Interviewer: What is the target, and where does the binder sit?

Designer: The target is bacterioferritin, a bacterial iron-storage protein. A 71-residue minibinder lays two helices against a largely helical surface, where leucines lie among charged side chains. Every structure and outcome here is computed, and no binding has been measured.

Interviewer: The target sequence is MDKQKSIQILQAYATGLAAQSLQHKVQSRIFADQGFGKLGEKYAEHASEEMGWVDRFIERILDLGATPQVEAAPAMPVFTDPVEYIKADLKVSVDNVPVLQQVTCSLADDFKTYDILKAYALDEEEDMLWSETQLDLIEKIGLQNWLVKQL

The starting binder is NKVEDAQIDAYILLQLAIKFTKKGLQIIEDNKDGNPAARALAKAYVERGFENFDKYLANLEVVEEVEKEEQ

Modelled complex:
Amino acid sequence: MDKQKSIQILQAYATGLAAQSLQHKVQSRIFADQGFGKLGEKYAEHASEEMGWVDRFIERILDLGATPQVEAAPAMPVFTDPVEYIKADLKVSVDNVPVLQQVTCSLADDFKTYDILKAYALDEEEDMLWSETQLDLIEKIGLQNWLVKQL
Amino acid sequence: NKVEDAQIDAYILLQLAIKFTKKGLQIIEDNKDGNPAARALAKAYVERGFENFDKYLANLEVVEEVEKEEQ
């Protein structure tokens, strides 16, 4: 088992996901302020679940005998248009989920870290598919009808 | 309306079921040489697909009940 590889991977995901969680939280409040309460609740739930995963990554780093770090992350854009945000969030998922699947499989000799990242990968896939399906619904029922569903 | 909302939920659940199952099967196809880590990941994807399919079937019962209530 290569502990340094597991620690580096866990730290990278903890840092990136914490930043993404903050963006989801900010976006949830923007959409709620616009009156889209259901959309806001969805992204607030995402933010909470993501901080739960960050907590698990931190716990595993400690179990491996390392000290978790608080690292800077790049600034993330903020959107006022719900559709533009869903598209942007989906693009992040499309770019990152295949990499996460590869990384997860590369950790097979650290079965505890593998199990954590496998479960995380399934949740990330589900979030990506949710975003994709929202865009499909907008095409099927129209933007105005979809927006009414988000109130 | 309640019927339309329930139908949308069913559509989402069915899409999740299909996509998770397809990705799990693709991982098996891509790893015929028996990589245990890839096999375990594929199994997890297929299982999540079946979980969403079960939710879809349960949601169909909700669609039927909501339709009755709106009559």
């Amino acid at each position: 088992m290569d502990k340094q590889k597991s620690i580096q991977i866990l730290q990278a995901y903890a840092t990136g996901l914490a930043a993404q969680s903050l963006q989801h939280k900010v976006q949830s409040r923007i959409f709620a302020d616009q009156g889209f309460g259901k959309l806001g609740e969805k992204y607030a739930e995402h933010a909470s679940e993501e901080m739960g995963w960050v907590d698990r990554f931190i716990e595993r780093i400690l179990d491996l005998g390392a000290t978790p770090q608080v690292e800077a992350a790049p600034a993330m854009p903020v959107f006022t248009d719900p559709v533009e945000y869903i598209k942007a969030d989906l693009k992040v998922s499309v770019d990152n989920v295949p990499v996460l699947q590869q990384v997860t499989c590369s950790l097979a000799d650290d079965f505890k870290t593998y199990d954590i990242l496998k479960a995380y990968a399934l949740d990330e896939e589900e979030d990506m598919l949710w975003s994709e399906t929202q865009l499909d619904l907008i095409e099927k029922i129209g933007l105005q009808n979809w927006l009414v569903k988000q109130l | 309306n309640k019927v339309e909302d329930a139908q949308i939920d069913a559509y989402i659940l069915l899409q999740l079921a299909i996509k998770f199952t397809k990705k799990g099967l693709q991982i098996i196809e891509d790893n015929k040489d028996g990589n245990p880590a890839a096999r375990a990941l594929a199994k997890a994807y297929v299982e999540r697909g079946f979980e969403n399919f079960d939710k879809y079937l349960a949601n169909l019962e909700v669609v039927e009940e909501v339709e009755k209530e709106e009559q």

Assume Q15M is introduced in the binder's first helix. Is binding predicted to drop?

Designer: No, it's predicted to stay level. Glutamine and methionine both only graze target T133, so a greasier side chain seems to have little to grip. The starting design remains the parent, the best so far, on which each new design is built.

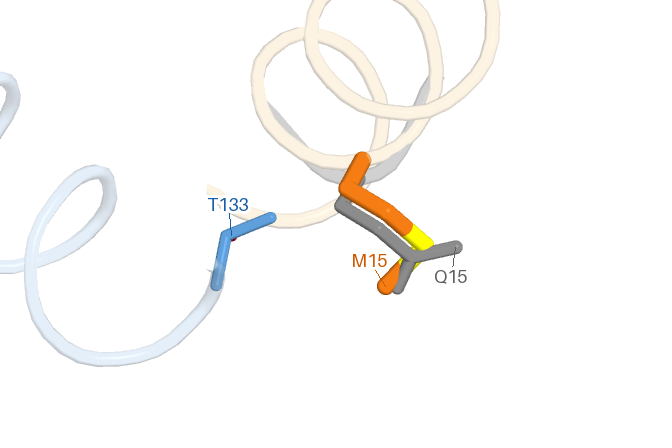
Q15M beside target T133, with the old side chain gray, the new one orange and target residues blue. Dashes in these pictures mark polar contacts in a single prediction; the text counts only contacts that most of the models share.

Interviewer: Predict the consequence of F20M for target engagement.

Designer: Probably much stronger engagement, and this becomes the parent. In the first helix, methionine lies against the same target residues as phenylalanine: L122, E125, E126 and L129. Binder R48 now also packs against target E126, and binder N52 hydrogen-bonds to it. My inference is that a flexible chain fits this patch better than a rigid ring, letting the second helix settle.

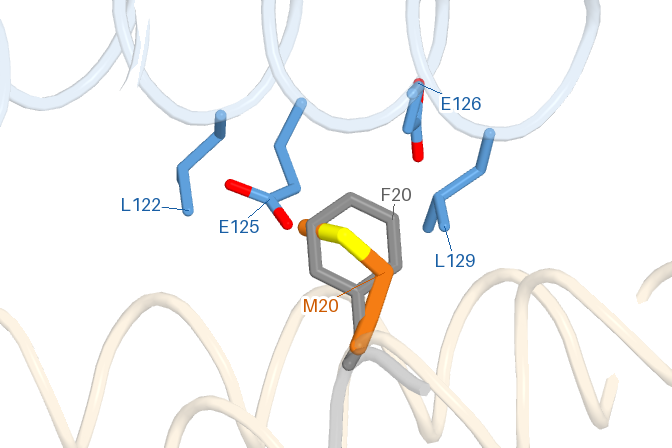
F20M with target L122, E125, E126 and L129.

Interviewer: Comment on whether L41F with Y56F favours or disfavours binding.

Designer: The pair is predicted to disfavour it strongly. In the second helix, L41 packs against target Q101 and K118, with a backbone hydrogen bond to Y114. Phenylalanine additionally reaches T104, C105 and A121 but loses that bond, while binder A40 leaves target Y114 and binder R48 leaves L122. The ring may push the helix out of place, though Y56F, which has no lasting target contact, could contribute.

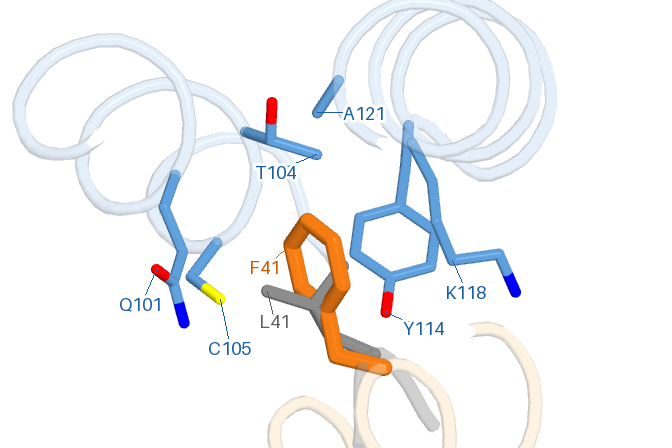
L41F with target Q101, T104, C105, Y114, K118 and A121.

Interviewer: Tell me whether A40G with N59Q leaves binding better or worse than the parent's.

Designer: Better, by prediction, and both mutations carry forward. Both are in the second helix. A40 rests on target Y114, whereas glycine only brushes Y114 and K118. Neither residue at 59 holds a target contact. Removing a methyl might let the helix sit closer, but the contacts don't explain the gain, and neither mutation can claim it alone.

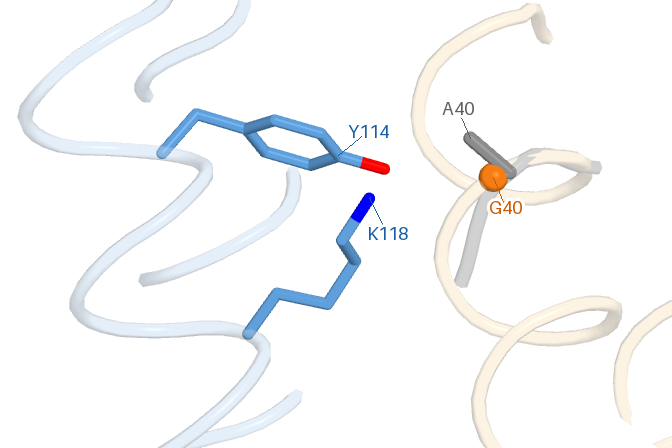
A40G with target Y114 and K118.

Interviewer: Can I order A44T without worrying about losing binding?

Designer: No, binding is predicted to drop sharply. A44, in the second helix, sits against target K118 and L122, and threonine keeps only K118. New contacts along the first helix don't compensate. Possibly a hydroxyl is poorly suited to the spot beside that leucine.

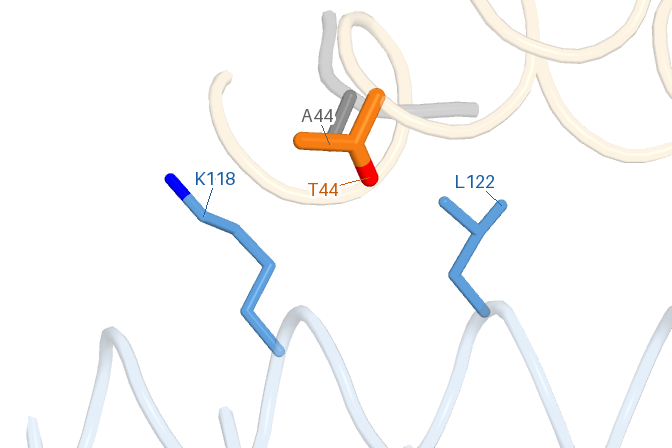
A44T with target K118 and L122.

Interviewer: Suppose Y11W and L41E go in together. Is binding predicted to fall?

Designer: Yes, it's predicted to fall a long way. In the first helix, tryptophan keeps tyrosine's contacts with target T133 and L137 and adds K140. Glutamate at 41, however, gives up leucine's hold on Q101 and C105 and hardly reaches K118. Binder residues 37 and 41 both lose their backbone bonds to target Y114. I suspect the charge replacing a hydrophobic contact, although the mutations aren't separated.

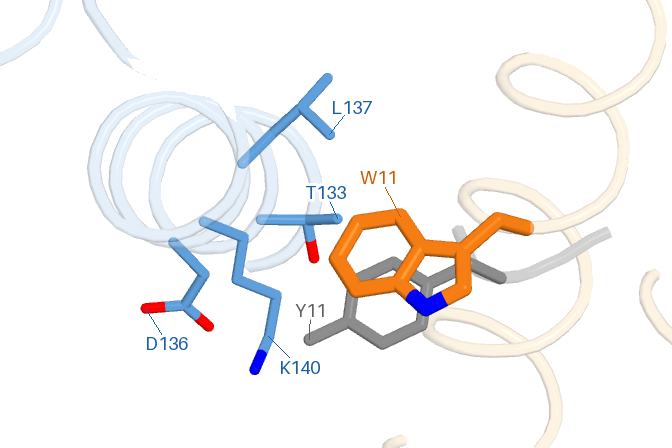
Y11W with target T133, D136, L137 and K140.

Interviewer: What do you predict for target engagement with M20I and Q59E?

Designer: Probably much weaker engagement. Isoleucine retains target E125, E126 and L129 but misses L122, which both methionine and phenylalanine reach. A shorter, branched chain may be unable to span the patch. Position 59 still has no stable target contact, but its new negative charge could also matter.

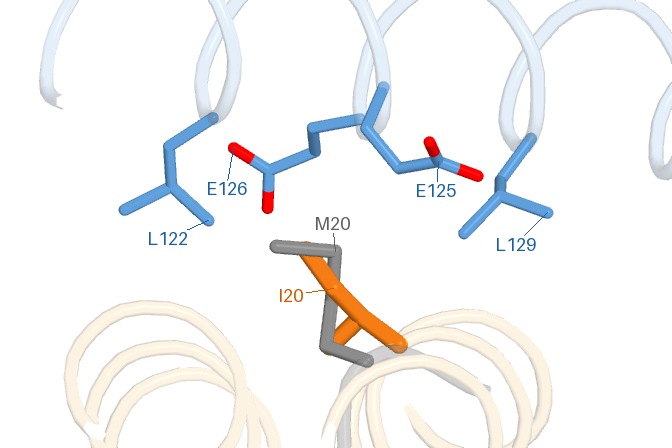
M20I with target L122, E125, E126 and L129.

Interviewer: Does A38V with R48I favour or disfavour binding?

Designer: It strongly disfavours binding in the predictions. Both lie in the second helix. Valine turns alanine's glancing touch on target C105 into packing. Isoleucine preserves arginine's packing against target L122 and E126 but cannot form its salt bridges to D123 and E126, and binder M20 slips off L122. The missing charge is a plausible cause, though valine may share the blame.

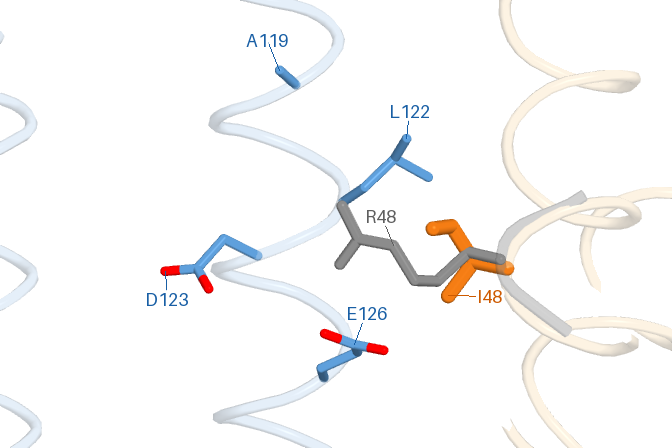
R48I with target A119, L122, D123 and E126.

Interviewer: Is binding better or worse than the parent's with E4L and A44I?

Designer: Neither; predicted binding looks about equal, so the parent stays. Leucine at 4, in the first helix, loses glutamate's salt bridge to target K149, but binder D9 picks one up. Isoleucine at 44 keeps both K118 and L122. It is branched like threonine and larger, which suggests that threonine's problem is polarity rather than bulk, unless E4L masks a cost.

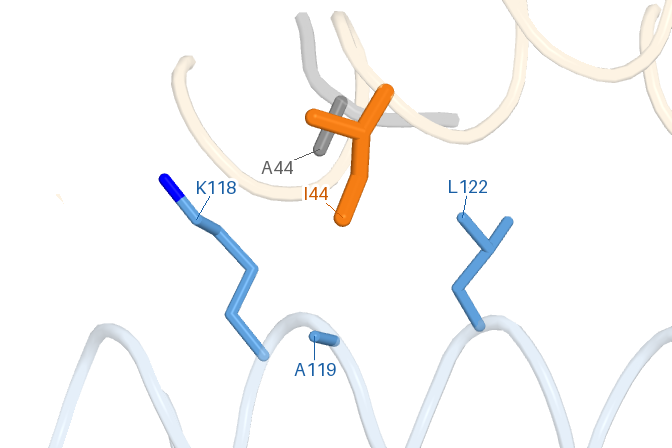
A44I with target K118, A119 and L122.

Interviewer: Could I order Y45L and expect to keep binding?

Designer: Yes, predicted binding holds steady, though the parent keeps its place. Y45, in the second helix, hydrogen-bonds to target Q101 and E125 and packs against L122 and E125. Leucine keeps only the packing, and binder L41 loses contact with target C105 and K118. I infer that nonpolar contact at 45 matters more than the hydroxyl's bonds.

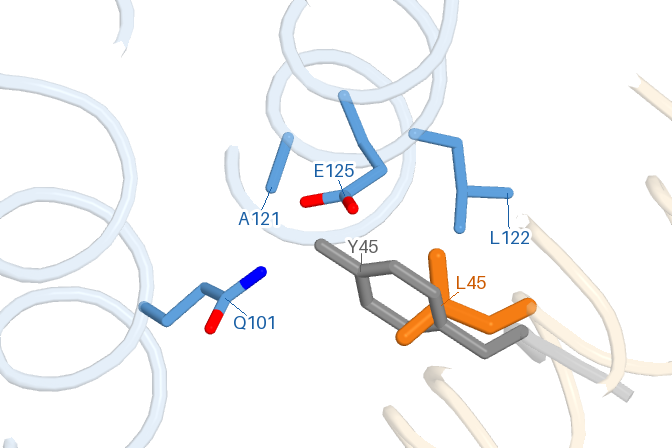
Y45L with target Q101, A121, L122 and E125.

Interviewer: Assume I12V and R48E are introduced. Is binding predicted to drop?

Designer: Yes, it's predicted to drop steeply. In the first helix, valine at 12 trades isoleucine's contact with target L137 for T133. Glutamate at 48 forfeits arginine's salt bridges and puts a negative charge beside target E126. Repulsion is a likely contributor. Both designs that replace R48 fare badly, although each carries another mutation.

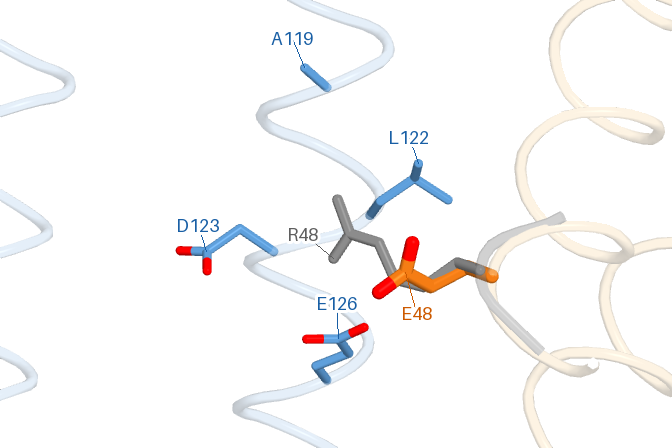
R48E with target A119, L122, D123 and E126.

Interviewer: Predict what A44G does to target engagement.

Designer: Probably no change in engagement, so the parent stays. Glycine loses alanine's packing on target K118 and only skims L122, while binder K19 gains a salt bridge to target D136. Packing at 44 thus seems dispensable, and threonine's lost L122 contact can't alone explain its result. Nor can binder L41 leaving target C105, which happens with all three replacements.

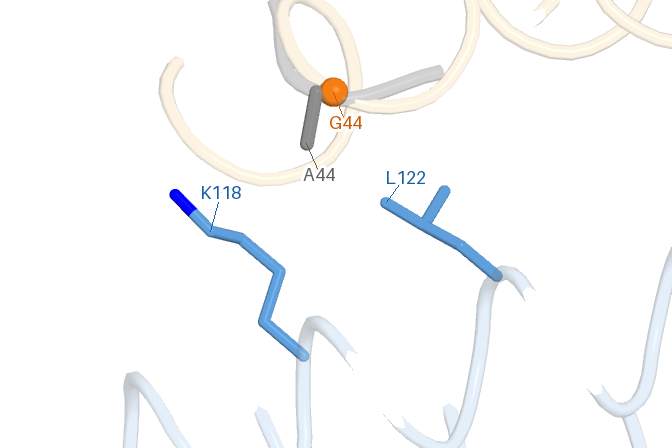
A44G with target K118 and L122.

Interviewer: Comment on whether I8D with Y45K favours or disfavours binding.

Designer: It's predicted to disfavour binding. In the first helix, aspartate keeps isoleucine's packing on target K149 and adds a salt bridge, but binder E4 and D5 lose theirs to that lysine. Lysine at 45 retains tyrosine's packing and its bond to Q101, and forms a salt bridge with E125. These new pairs may not repay the cost of taking charges out of water, but I can't apportion the loss.

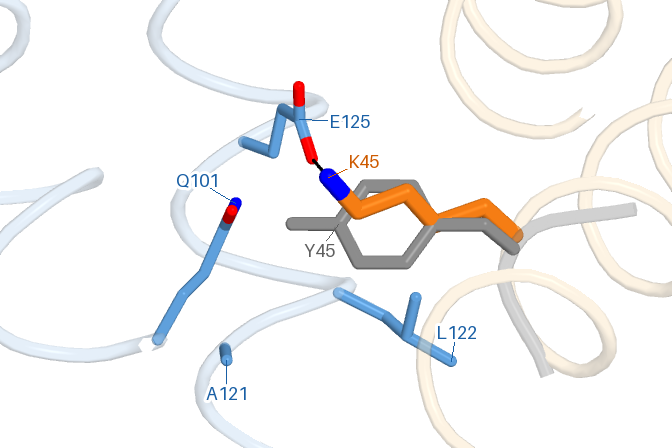
Y45K with target Q101, A121, L122 and E125.

Interviewer: Tell me whether Y11F binds better or worse than the parent.

Designer: Neither; the predictions are about equal, and the parent is kept. Phenylalanine lies against target T133 and L137 just as tyrosine does, though binder A37 loses its packing on target Y114. The ring appears to supply the contact at 11, with little help from the hydroxyl.

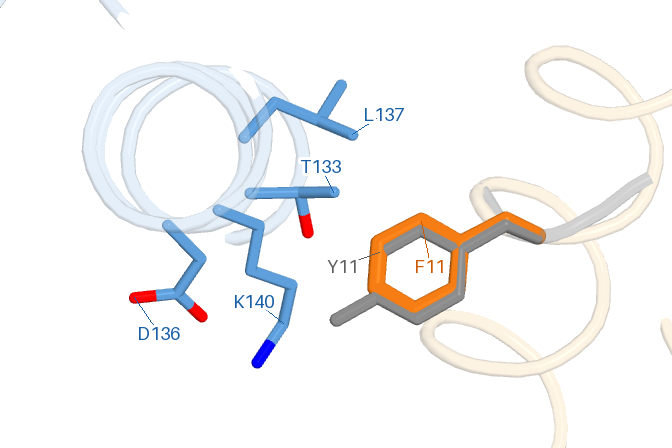
Y11F with target T133, D136, L137 and K140.

Interviewer: Can I order L16I with A42G without worrying about losing binding?

Designer: Yes, binding is predicted to improve, and this becomes the parent. In the first helix, isoleucine keeps leucine's contact with target L129 and adds W130. Binder I12 and Q15 now pack against target T133, and binder K23 forms a salt bridge with E125, though M20 leaves L129. Position 42, in the second helix, has no persistent target contact either way. A snugger first helix may explain the gain, but glycine could contribute indirectly.

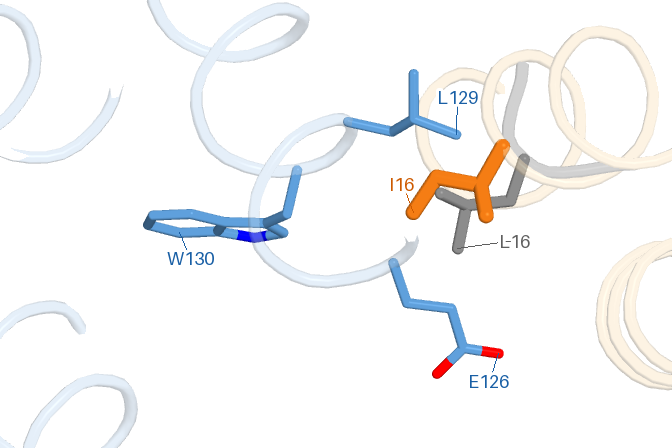
L16I with target E126, L129 and W130.

Interviewer: Assume I18T is introduced. Is binding predicted to drop?

Designer: No, it's predicted to stay level, and the parent is unchanged. Although position 18 is in the first helix, neither isoleucine nor threonine keeps contact with the target, which probably explains why added polarity makes little difference.

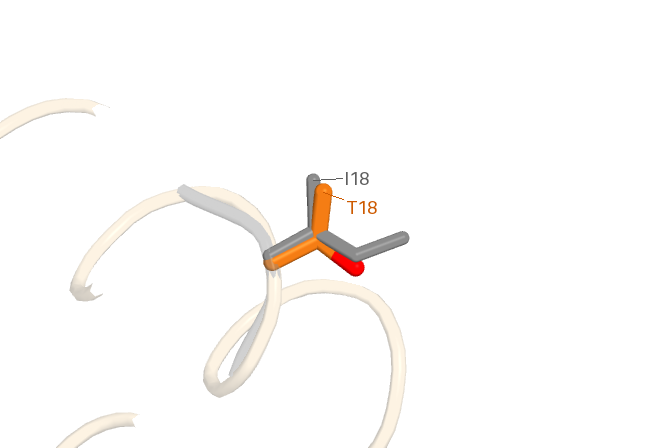
I18T, with no target residue close enough to be drawn.

Interviewer: Which design comes out best overall?

Designer: The one carrying L16I, F20M, A40G, A42G and N59Q. It is predicted to bind far better than the start, with a confidently modelled interface. Its sequence is NKVEDAQIDAYILLQIAIKMTKKGLQIIEDNKDGNPAARGLGKAYVERGFENFDKYLAQLEVVEEVEKEEQ

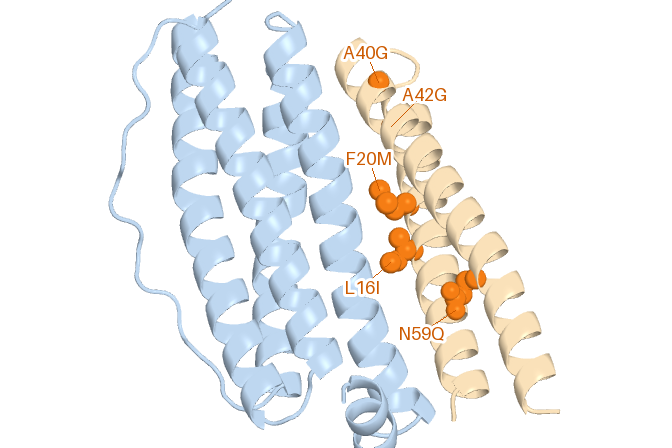
The final complex, with the target pale blue, the binder pale orange and side chains that differ from the start as orange spheres.

Interviewer: So what does this target want from a binder?

Designer: Along the first helix, the predictions favour methionine at 20, reaching target L122, E125 and E126, and nonpolar side chains at 8, 11, 12 and 16, covering L129, W130, T133 and L137. Either tyrosine or phenylalanine serves at 11. Binder K19 and K23 complement target E132, D136 and E125.

Along the second helix, they favour leucine at 41, backbone bonds from 37 and 41 to target Y114, and arginine at 48 facing D123 and E126. Tyrosine or leucine suits 45, and 44 tolerates alanine, glycine and apparently isoleucine. Glycines at 40 and 42 appear in improved designs, but only alongside other mutations.

The clearest things to avoid are threonine at 44 and a return to phenylalanine at 20. With less certainty, because the mutations come in pairs, the predictions also argue against isoleucine at 20, phenylalanine or glutamate at 41, losing the positive charge at 48, and charging 8 and 45 together.